The antibody Fv described here covered a largely helical face, with its adjoining loops, of a ribonuclease R winged-helix domain-containing protein from Streptomyces.

Target sequence, possibly a single domain: MRVVPDRVEGMGLQALTSEYRRIMEIVAGADGPVTAKDVALALGRETTPAKIEPVRGRLRKLSDRGWLVRTVSGRYRPR

Starting Fv: VH: QVELVQSGAEVKKPGESLKISCKGSGYDFSNYYLGWVRQAPGKGLEWMGIILPAISSTRYSPSFQGQVTISADKSISTAYLQWSSLKASDTAMYYCATSESIFSGFEYWGQGTLVTVSS VL: DIALTQPASVSGSPGQSITISCTGTSSDIDLLNFISWYQQHPGKAPKLMIYDASKRPSGVSNRFSGSKSGNTASLTISGLQAEDEADYYCSSFDLSSGRGVFGGGTKLTVL

Predicted complex (target, then binder):
């Protein structure tokens, strides 16, 4: 069903797979809200649009499901 | 083998600037977190801040935000801790330490840099 | 506004087991899931003994174990030896504030 569950009270990062936990780590350890490109770079990926889109998809799922906040400018930060 | 080598001890006067260094080797410097930890004489460990060199992203403890600058030069695998104007209360041992994950603790530590600030 | 609280000191005799507690002020489950424990001998840099609450780095004796329950993490040292006499710190990274923290430290005396 869902790899990224809706975040509920008492649910910690261990509910996420390692890939999603790494994304949460990058966002939480960043100096302010970050873009999908920033996260892709921190993951050691090429920053072409094709390589960024899977990262953007993961960030969107995390924000849609209560793990992150997507800002009005399209950046991501911890709740 | 992972190694963090810090710059030597410093004796300074209040108001002086200072930049101390931590050179990493034997690991992927750019993609490991590097943190700075303070220990005042006879006191406990204090988390100062971290940097992820690959993207130059930093986080500071509230006590140190605006008081120090953390930076890195990836081309020489070196991180820095810098004061623009030292205070006597900055007298402490300063450790750098590194971790693959911000959550998994600091596995490797530098030897420490003793900074003494006195009139 | 997170804190990790440790007792100031603990003591034990050679061969005994002792436990050092680390209590968080936050209800954040991840704070305790990612507790690390460090050992520091006088004049030396800290050494990582436990990470992720209960995992040991390579080269750390299985006499050292970590656990958690509720808002408290624990470091247990079995078969206490004289060289275990040191200061011990718990530490974690608070996801909500994006900042790390150390506990105040515990001095272990081996009698």
């Amino acid at each position: 069903m869902r790899v990224v569950p809706d975040r509920v009270e008492g649910m910690g990062l261990q509910a996420l797979t390692s890939e999603y936990r790494r994304i949460m780590e990058i966002v939480a350890g960043a100096d302010g809200p970050v873009t999908a490109k920033d996260v892709a770079l921190a993951l050691g990926r090429e920053t072409t649009p094709a390589k960024i889109e899977p990262v953007r998809g993961r960030l969107r799922k995390l924000s849609d499901r209560g793990w992150l906040v997507r800002t009005v400018s399209g950046r991501y930060r911890p709740r | 083998q992972v190694e963090l080598v810090q710059s030597g001890a410093e004796v300074k006067k209040p108001g002086e600037s200072l930049k101390i260094s931590c050179k990493g080797s034997g690991y992927d410097f750019s993609n490991y977190y590097l943190g700075w930890v303070r220990q005042a004489p006879g006191k406990g460990l204090e988390w100062m801040g971290i940097i992820l060199p690959a993207i130059s992203s930093t986080r500071y403890s509230p006590s140190f935000q605006g008081q120090v600058t953390i930076s890195a030069d990836k081309s020489i695998s070196t991180a820095y801790l810098q004061w623009s104007s030292l205070k006597a209360s900055d007298t402490a041992m300063y450790y750098c330490a590194t971790s693959e994950s911000i959550f998994s603790g600091f596995e490797y530590w530098g030897q420490g840099t003793l900074v003494t600030v006195s009139s | 506004d997170i804190a990790l609280t440790q007792p100031a000191s603990v003591s034990g005799s050679p061969g005994q087991s002792i436990t050092i507690s680390c209590t968080g002020t936050s209800s954040d489950i991840d704070l305790l899931n990612f507790i690390s424990w460090y050992q520091q001998h006088p004049g030396k840099a800290p050494k990582l003994m436990i990470y992720d609450a209960s995992k040991r780095p390579s080269g750390v004796s299985n006499r050292f174990s970590g656990s958690k329950s509720g808002n408290t993490a624990s470091l247990t040292i079995s078969g206490l030896q004289a060289e275990d006499e040191a200061d011990y710190y718990c530490s974690s990274f608070d996801l909500s504030s994006g900042r790390g923290v150390f506990g105040g430290g515990t001095k272990l005396t081996v009698l």

All structures and outcomes were computed rather than measured, with each mutation's effect inferred from the predicted interface. Numbering is sequential along each chain. Binder residues are marked HC (heavy chain) or LC (light chain), and unmarked residues belong to the target.

In the starting design, the first lead, CDR-H3 met helical Arg22 and Glu25. CDR-H2 spanned Gly29 to Asp31 and reached Leu41 and Ala42, while the LC gathered around Leu13.

The first mutant combined HC I102L with LC G98R. HC Ile102 had rested against Glu25 and hydrogen-bonded it through the main chain, while LC Gly98 only grazed Ala28. Here the pair greatly raised predicted binding, and the mutant became the current lead. HC Leu102 preserved the old contacts, whereas LC Arg98 bonded to the backbone of Ala28 and Ala30 and lay against Pro78. HC Arg59 also gained a salt bridge to Asp31. The reach of LC Arg98 offered a plausible explanation, although the mutations were not separated.

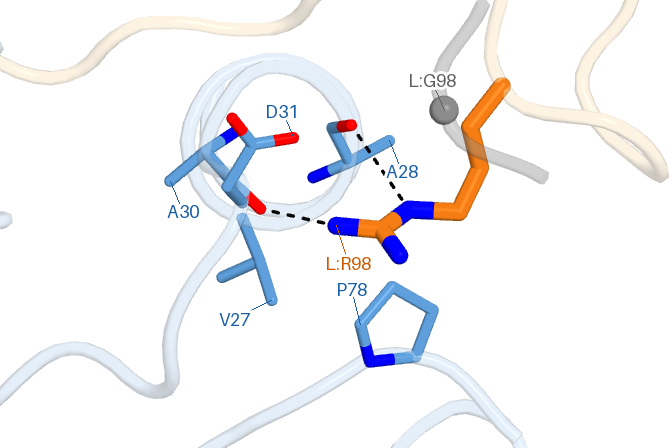
LC G98R near Ala28, Ala30 and Pro78, with the old side chain gray, the new orange and target residues blue. Throughout, dashed lines are the polar contacts of just the one model drawn; some don't hold up in repeat predictions, and the text doesn't count them.

HC I55N replaced a CDR-H2 isoleucine that nestled against Asp38, Leu41 and Ala42. In terms of predicted binding, it made the binder far inferior to the current lead. No reliable pose emerged. This helical patch probably needed a nonpolar partner, since an amide is costly to bury without hydrogen bonds.

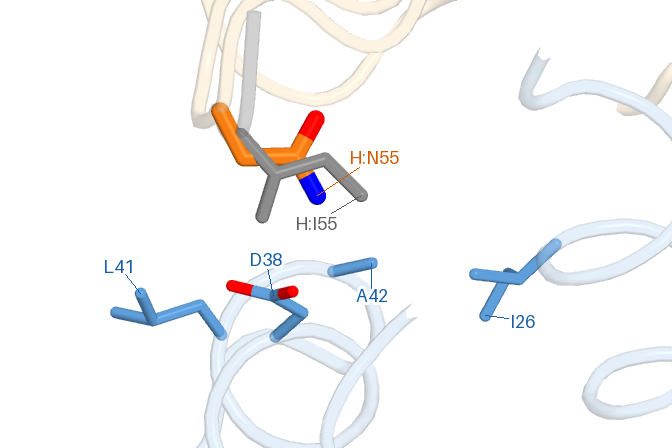
HC I55N, superimposed on the earlier pose, beside Asp38, Leu41 and Ala42.

HC T58N was paired with LC D30L. HC Thr58 had shared a backbone-to-backbone hydrogen bond with Asp31, and LC Asp30 had contacted Gly12 and Leu13, bonding to the latter's backbone. This mutant's modelled binding was much weaker than the current lead's. Both bonds disappeared, as did the Asp31 salt bridge, and LC Leu30 found no stable partner. Leucine's side chain cannot accept a hydrogen bond, which may explain part of the loss.

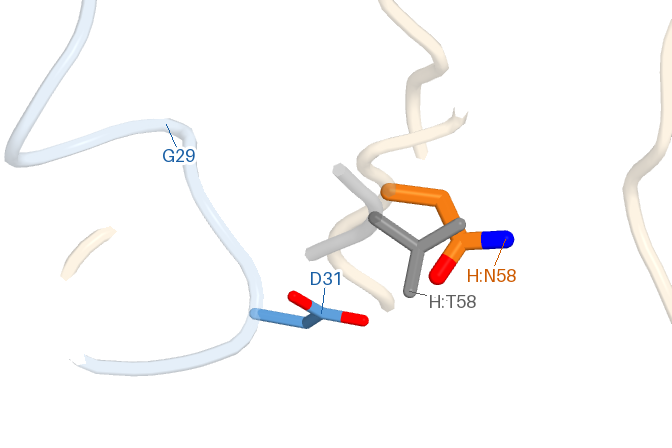
HC T58N beside Gly29 and Asp31.

HC T58I and HC L102H altered residues whose main chains bonded to Asp31 and Glu25, respectively. Here the mutations sharply lowered computed binding. HC Ile58 scarcely reached Asp31, and HC His102 stayed against Glu25 without the bond. The new side chains may have shifted their loops out of hydrogen-bonding position.

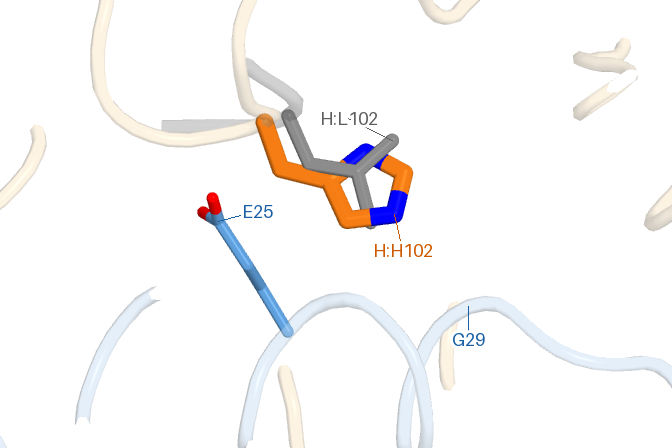
HC L102H beside Glu25 and Gly29.

LC N33S shortened a CDR-L1 residue that touched and hydrogen-bonded Gln14. In predicted binding, the mutant was on par with the current lead, which was retained. The serine hardly reached Gln14, suggesting that this contact contributed little, perhaps because water could replace it.

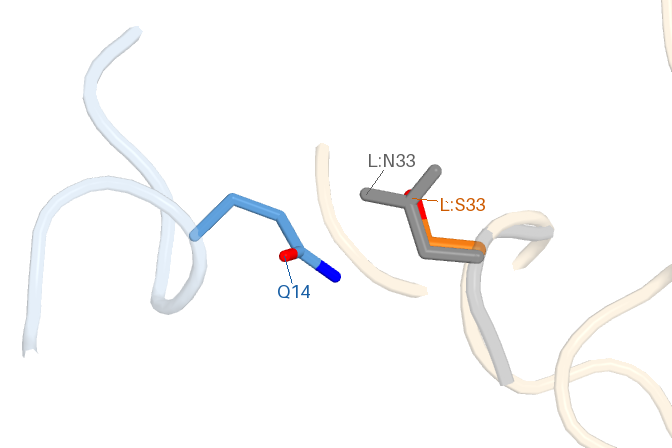
LC N33S beside Gln14.

HC T58Y was combined with LC D30L, at the positions bonded to the backbones of Asp31 and Leu13. Binding was predicted to be much weaker than that of the current lead. HC Tyr58 kept its bond and leaned on Asp31, but LC Leu30 again disengaged and the salt bridge was lost. Suspicion therefore fell on the shared LC mutation, though it was never tested alone.

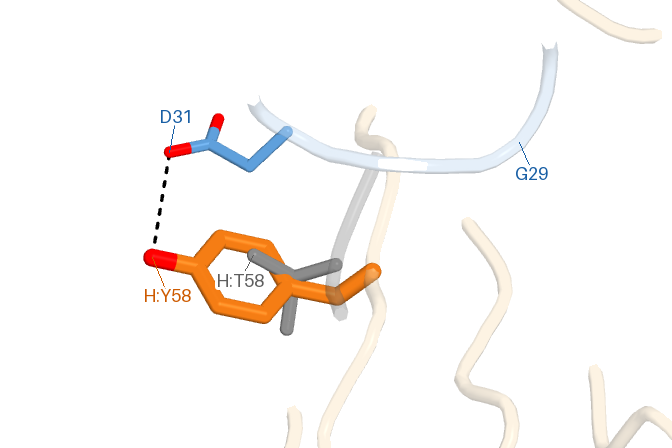
HC T58Y beside Gly29 and Asp31.

HC E100K reversed a charge where the main chain bonded to Arg22, and LC R98G removed the side chain engaging Ala28, Ala30 and Pro78. Here the combination lowered predicted binding. HC Lys100 kept its bond, but LC Gly98 merely brushed Ala28. The missing arginine contacts were a likely cause, although a positive charge near Arg22 could also have mattered.

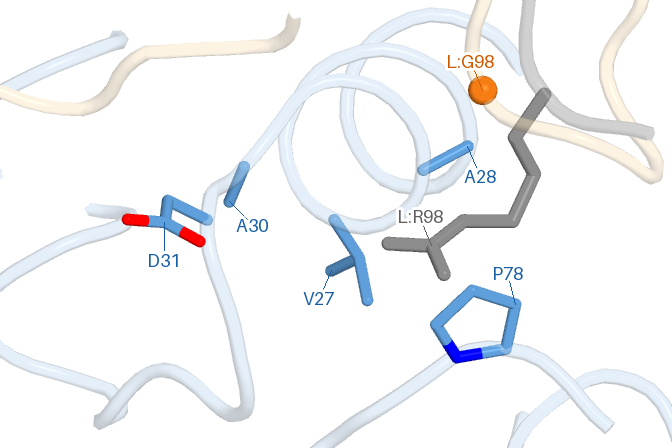
LC R98G beside Ala28, Ala30 and Pro78.

LC I29R and LC F93L changed residues in slight contact with Gly10 to Gly12 and with Ala28, respectively. In modelled binding, they left the binder far inferior to the current lead. The Fv could not be placed with confidence. Such marginal contacts did not explain the result, though either original residue may have supported its loop's shape.

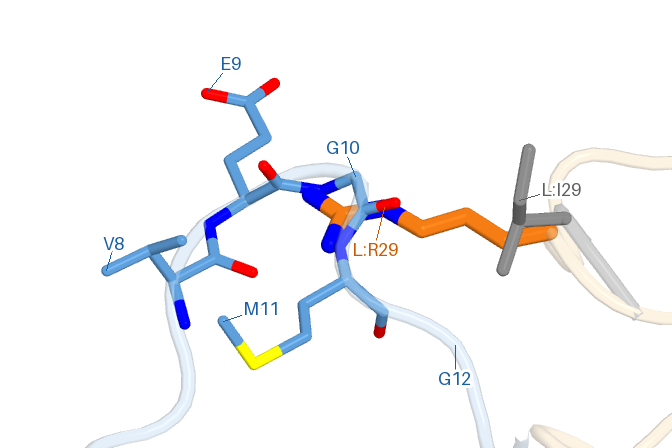
LC I29R, superimposed on the earlier pose, beside Gly10, Met11 and Gly12.

HC R59H came with LC L95I. HC Arg59 had lain against Gly29 and formed the Asp31 salt bridge, while LC Leu95 touched Leu13. The mutant's computed binding was far weaker than the current lead's. LC Ile95 still met Leu13, but HC His59 made only glancing contact, and LC Arg98 lost its bond to Ala28. Histidine, shorter and mostly neutral, probably substituted poorly for arginine.

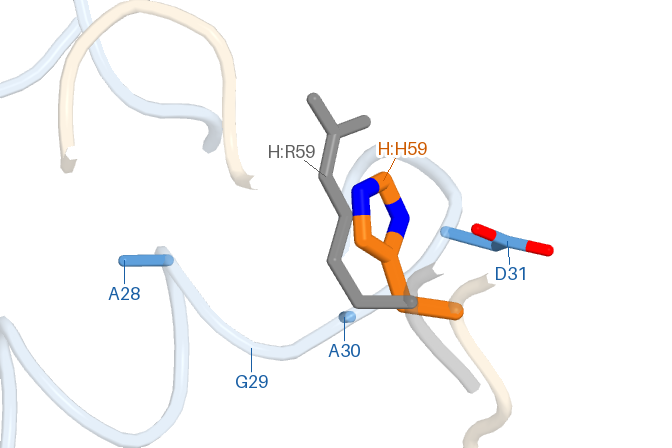
HC R59H beside Gly29, Ala30 and Asp31.

HC L102P and LC D30N affected the residues hydrogen-bonded to Glu25 and the Leu13 backbone, respectively. Here the mutations greatly lowered expected binding. No dependable pose was obtained. Proline lacks a backbone amide hydrogen to offer Glu25, a plausible cause that could not be separated from the lost LC charge.

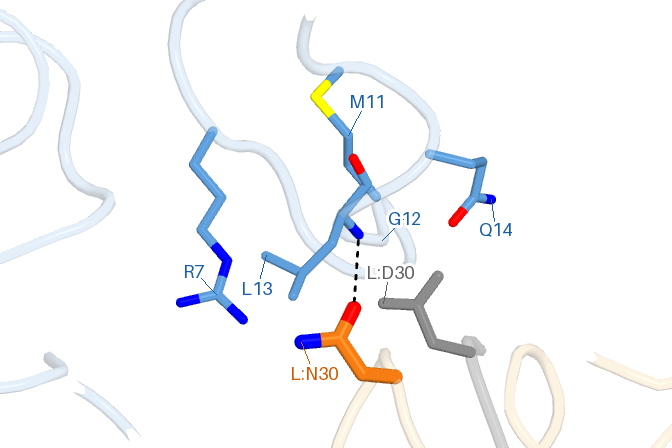
LC D30N beside Arg7, Gly12 and Leu13.

HC Y33R and LC L95P replaced side chains resting on Glu25 and Leu13, respectively. In terms of predicted binding, the result was far inferior to the current lead. Its placement was uncertain. Proline may have distorted CDR-L3, or the new arginine may have been repelled by Arg22.

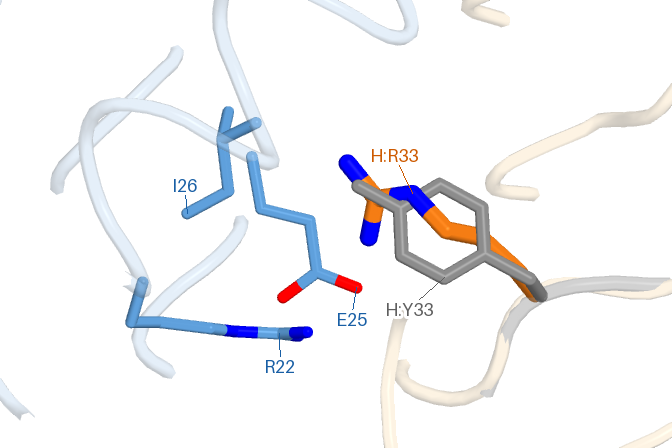
HC Y33R, superimposed on the earlier pose, beside Arg22, Glu25 and Ile26.

HC N31I changed a CDR-H1 asparagine that only skirted Arg22, Leu41, Ala42 and Gly44. Predicted binding was stronger than that of the current lead, which this mutant replaced. The main chain of HC Ile31 bonded to Arg22, HC Leu52 met Ala42, and HC Ser57 took over bonding to Asp31 from HC Thr58. A hydrophobic residue presumably suited this nonpolar helix end better.

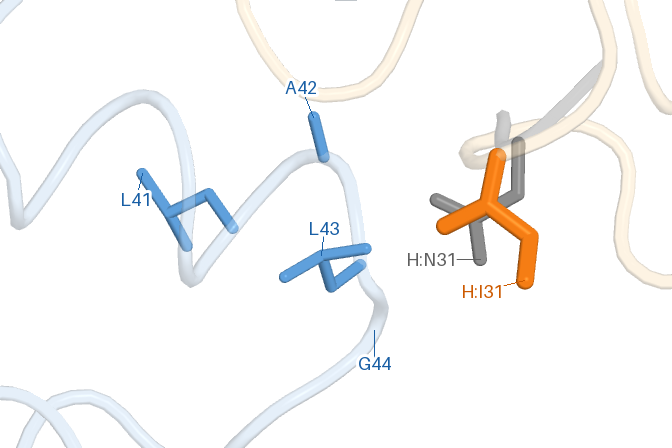
HC N31I beside Leu41, Ala42, Leu43 and Gly44.

LC D30H and LC L95Y altered two neighbours of Leu13, the first bonded to its backbone. Here the pair lowered modelled binding. LC His30 lay along Gly10 to Gly12 without that bond, while LC Tyr95 kept Leu13 and added Met24 and Ala28. Broader packing apparently did not make up for the aspartate's polar interaction.

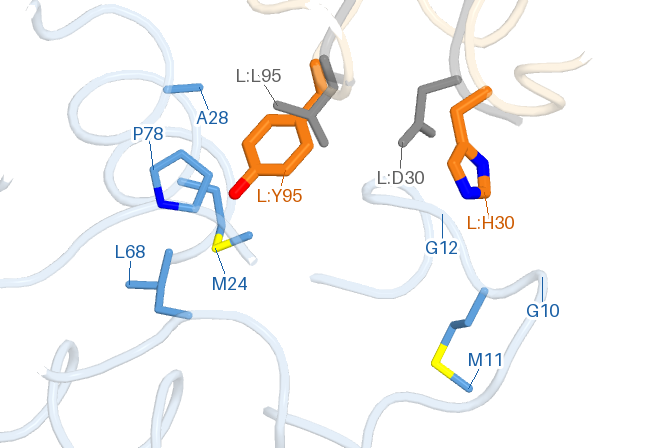
LC D30H and LC L95Y with Gly10 to Gly12, Met24 and Ala28.

HC Y33N and LC N33W exchanged residues lying against Glu25 and Gln14, respectively. In computed binding, they made the binder far inferior to the current lead. LC Trp33 still met Gln14, but HC Asn33 left Glu25 and only grazed Arg22. Losing the HC ring may have left a gap, although the tryptophan's bulk could also have contributed.

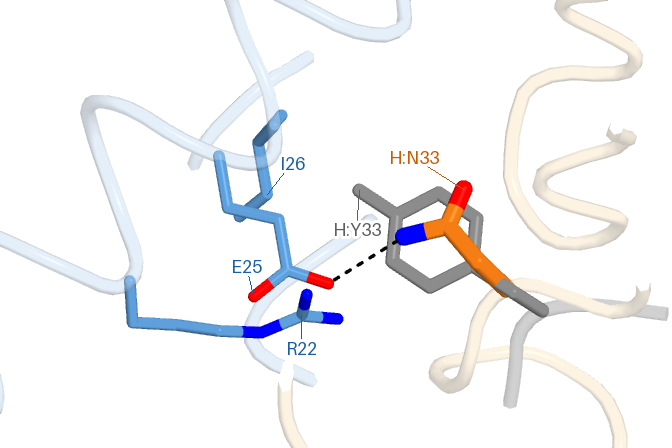
HC Y33N beside Arg22, Glu25 and Ile26.

HC I31K was joined by LC R98G. HC Ile31 had bonded to Arg22, and LC Arg98 to the backbone of Val27, Ala28 and Ala30. This mutant's expected binding was much weaker than the current lead's. All these bonds vanished, and HC Lys31 rested against Gly44. Either loss could have contributed, as could placing a charge beside a nonpolar patch.

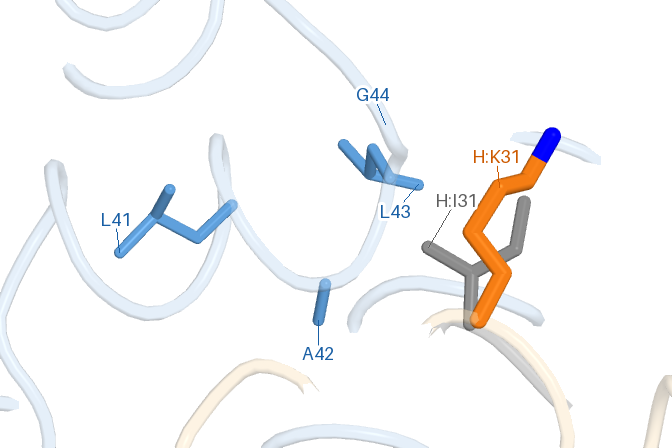
HC I31K beside Leu41, Ala42, Leu43 and Gly44.

HC R59W replaced an arginine that now lay across Gly29 and Ala30. Here the mutation sharply lowered predicted binding. The tryptophan contacted Ala28 and bonded to the Gly29 backbone, but HC Tyr33 lost Glu25, HC Leu52 lost Ala42 and HC Ile55 shifted from Leu41 to Ala42. The rigid ring seemingly fitted at the expense of the surrounding packing.

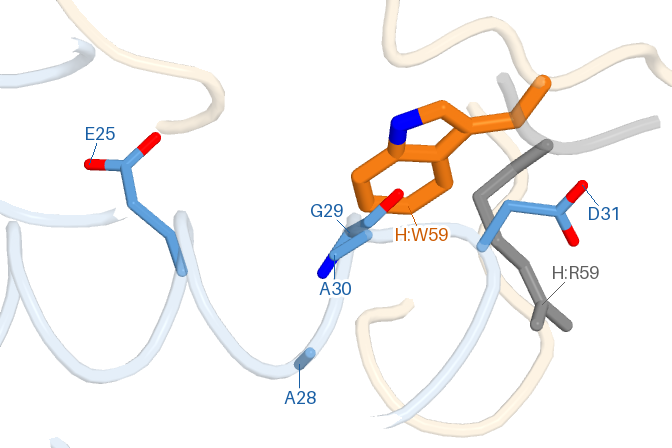
HC R59W beside Ala28, Gly29 and Ala30.

LC R98V changed only the arginine that touched Pro78 and bonded to Val27, Ala28 and Ala30. In modelled binding, the mutant was far inferior to the current lead. Valine merely sat against Gly29. This isolated the position's importance and suggested that it needed a long hydrogen-bond donor to reach the carbonyls at the helix end.

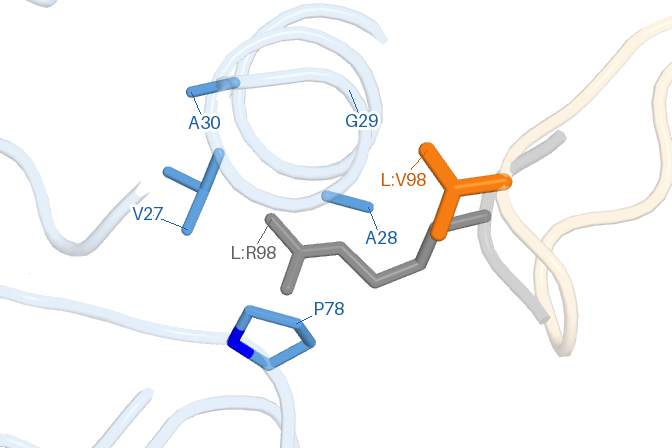
LC R98V beside Val27 to Ala30 and Pro78.

HC Y33F and HC F103L altered two aromatic residues abutting Glu25, the second also touching Leu13. Predicted binding was stronger than that of the current lead, and both mutations were kept. HC Phe33 made only light contact, whereas HC Leu103 stayed against Glu25 and added a main-chain bond to it. HC Ile31, HC Leu52 and HC Leu102 gained contacts with Ala42, Ile26 and Ala28, respectively. The smaller side chains may together have let the HC settle more closely.

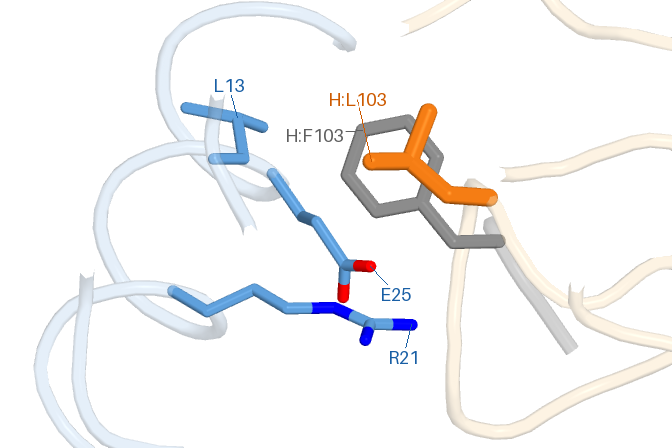
HC F103L beside Leu13, Arg21 and Glu25.

This mutant was the best design overall, with a confidently modelled interface and predicted binding far above that of the start. It carried HC N31I, HC Y33F, HC I102L, HC F103L and LC G98R.

Final Fv: VH: QVELVQSGAEVKKPGESLKISCKGSGYDFSIYFLGWVRQAPGKGLEWMGIILPAISSTRYSPSFQGQVTISADKSISTAYLQWSSLKASDTAMYYCATSESLLSGFEYWGQGTLVTVSS VL: DIALTQPASVSGSPGQSITISCTGTSSDIDLLNFISWYQQHPGKAPKLMIYDASKRPSGVSNRFSGSKSGNTASLTISGLQAEDEADYYCSSFDLSSRRGVFGGGTKLTVL

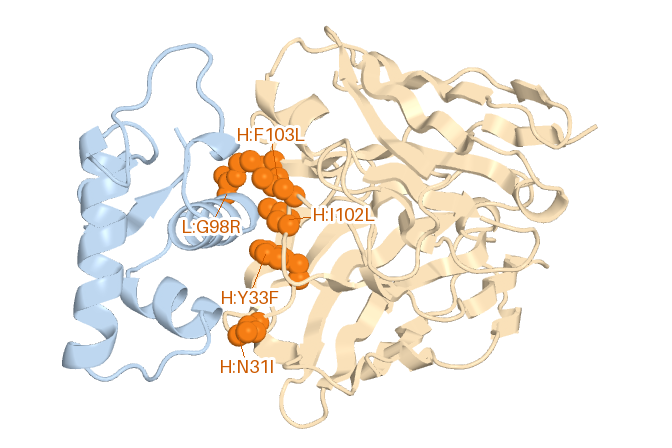
The final complex, with the target pale blue, the binder pale orange and side chains differing from the start as orange spheres.

Overall, the predictions favored a binder that combined hydrogen bonds to the target's exposed backbone with nonpolar packing on its helices. Single mutations supported arginine at LC 98 for the Val27 to Ala30 backbone, isoleucine at HC 31 and HC 55 near Leu41 and Ala42, and arginine over tryptophan at HC 59. Paired mutations pointed less directly to aspartate at LC 30 and leucine at LC 95 around Leu13, an aromatic ring at HC 33, and leucines at HC 102 and HC 103, with the CDR-H3 main chain free to bond to Glu25. LC 33 tolerated serine. The predictions disfavored polar residues against the hydrophobic patch, short replacements for either arginine and, more tentatively, proline in the contacting loops. Bulkier side chains brought no predicted advantage when their added contacts displaced existing ones.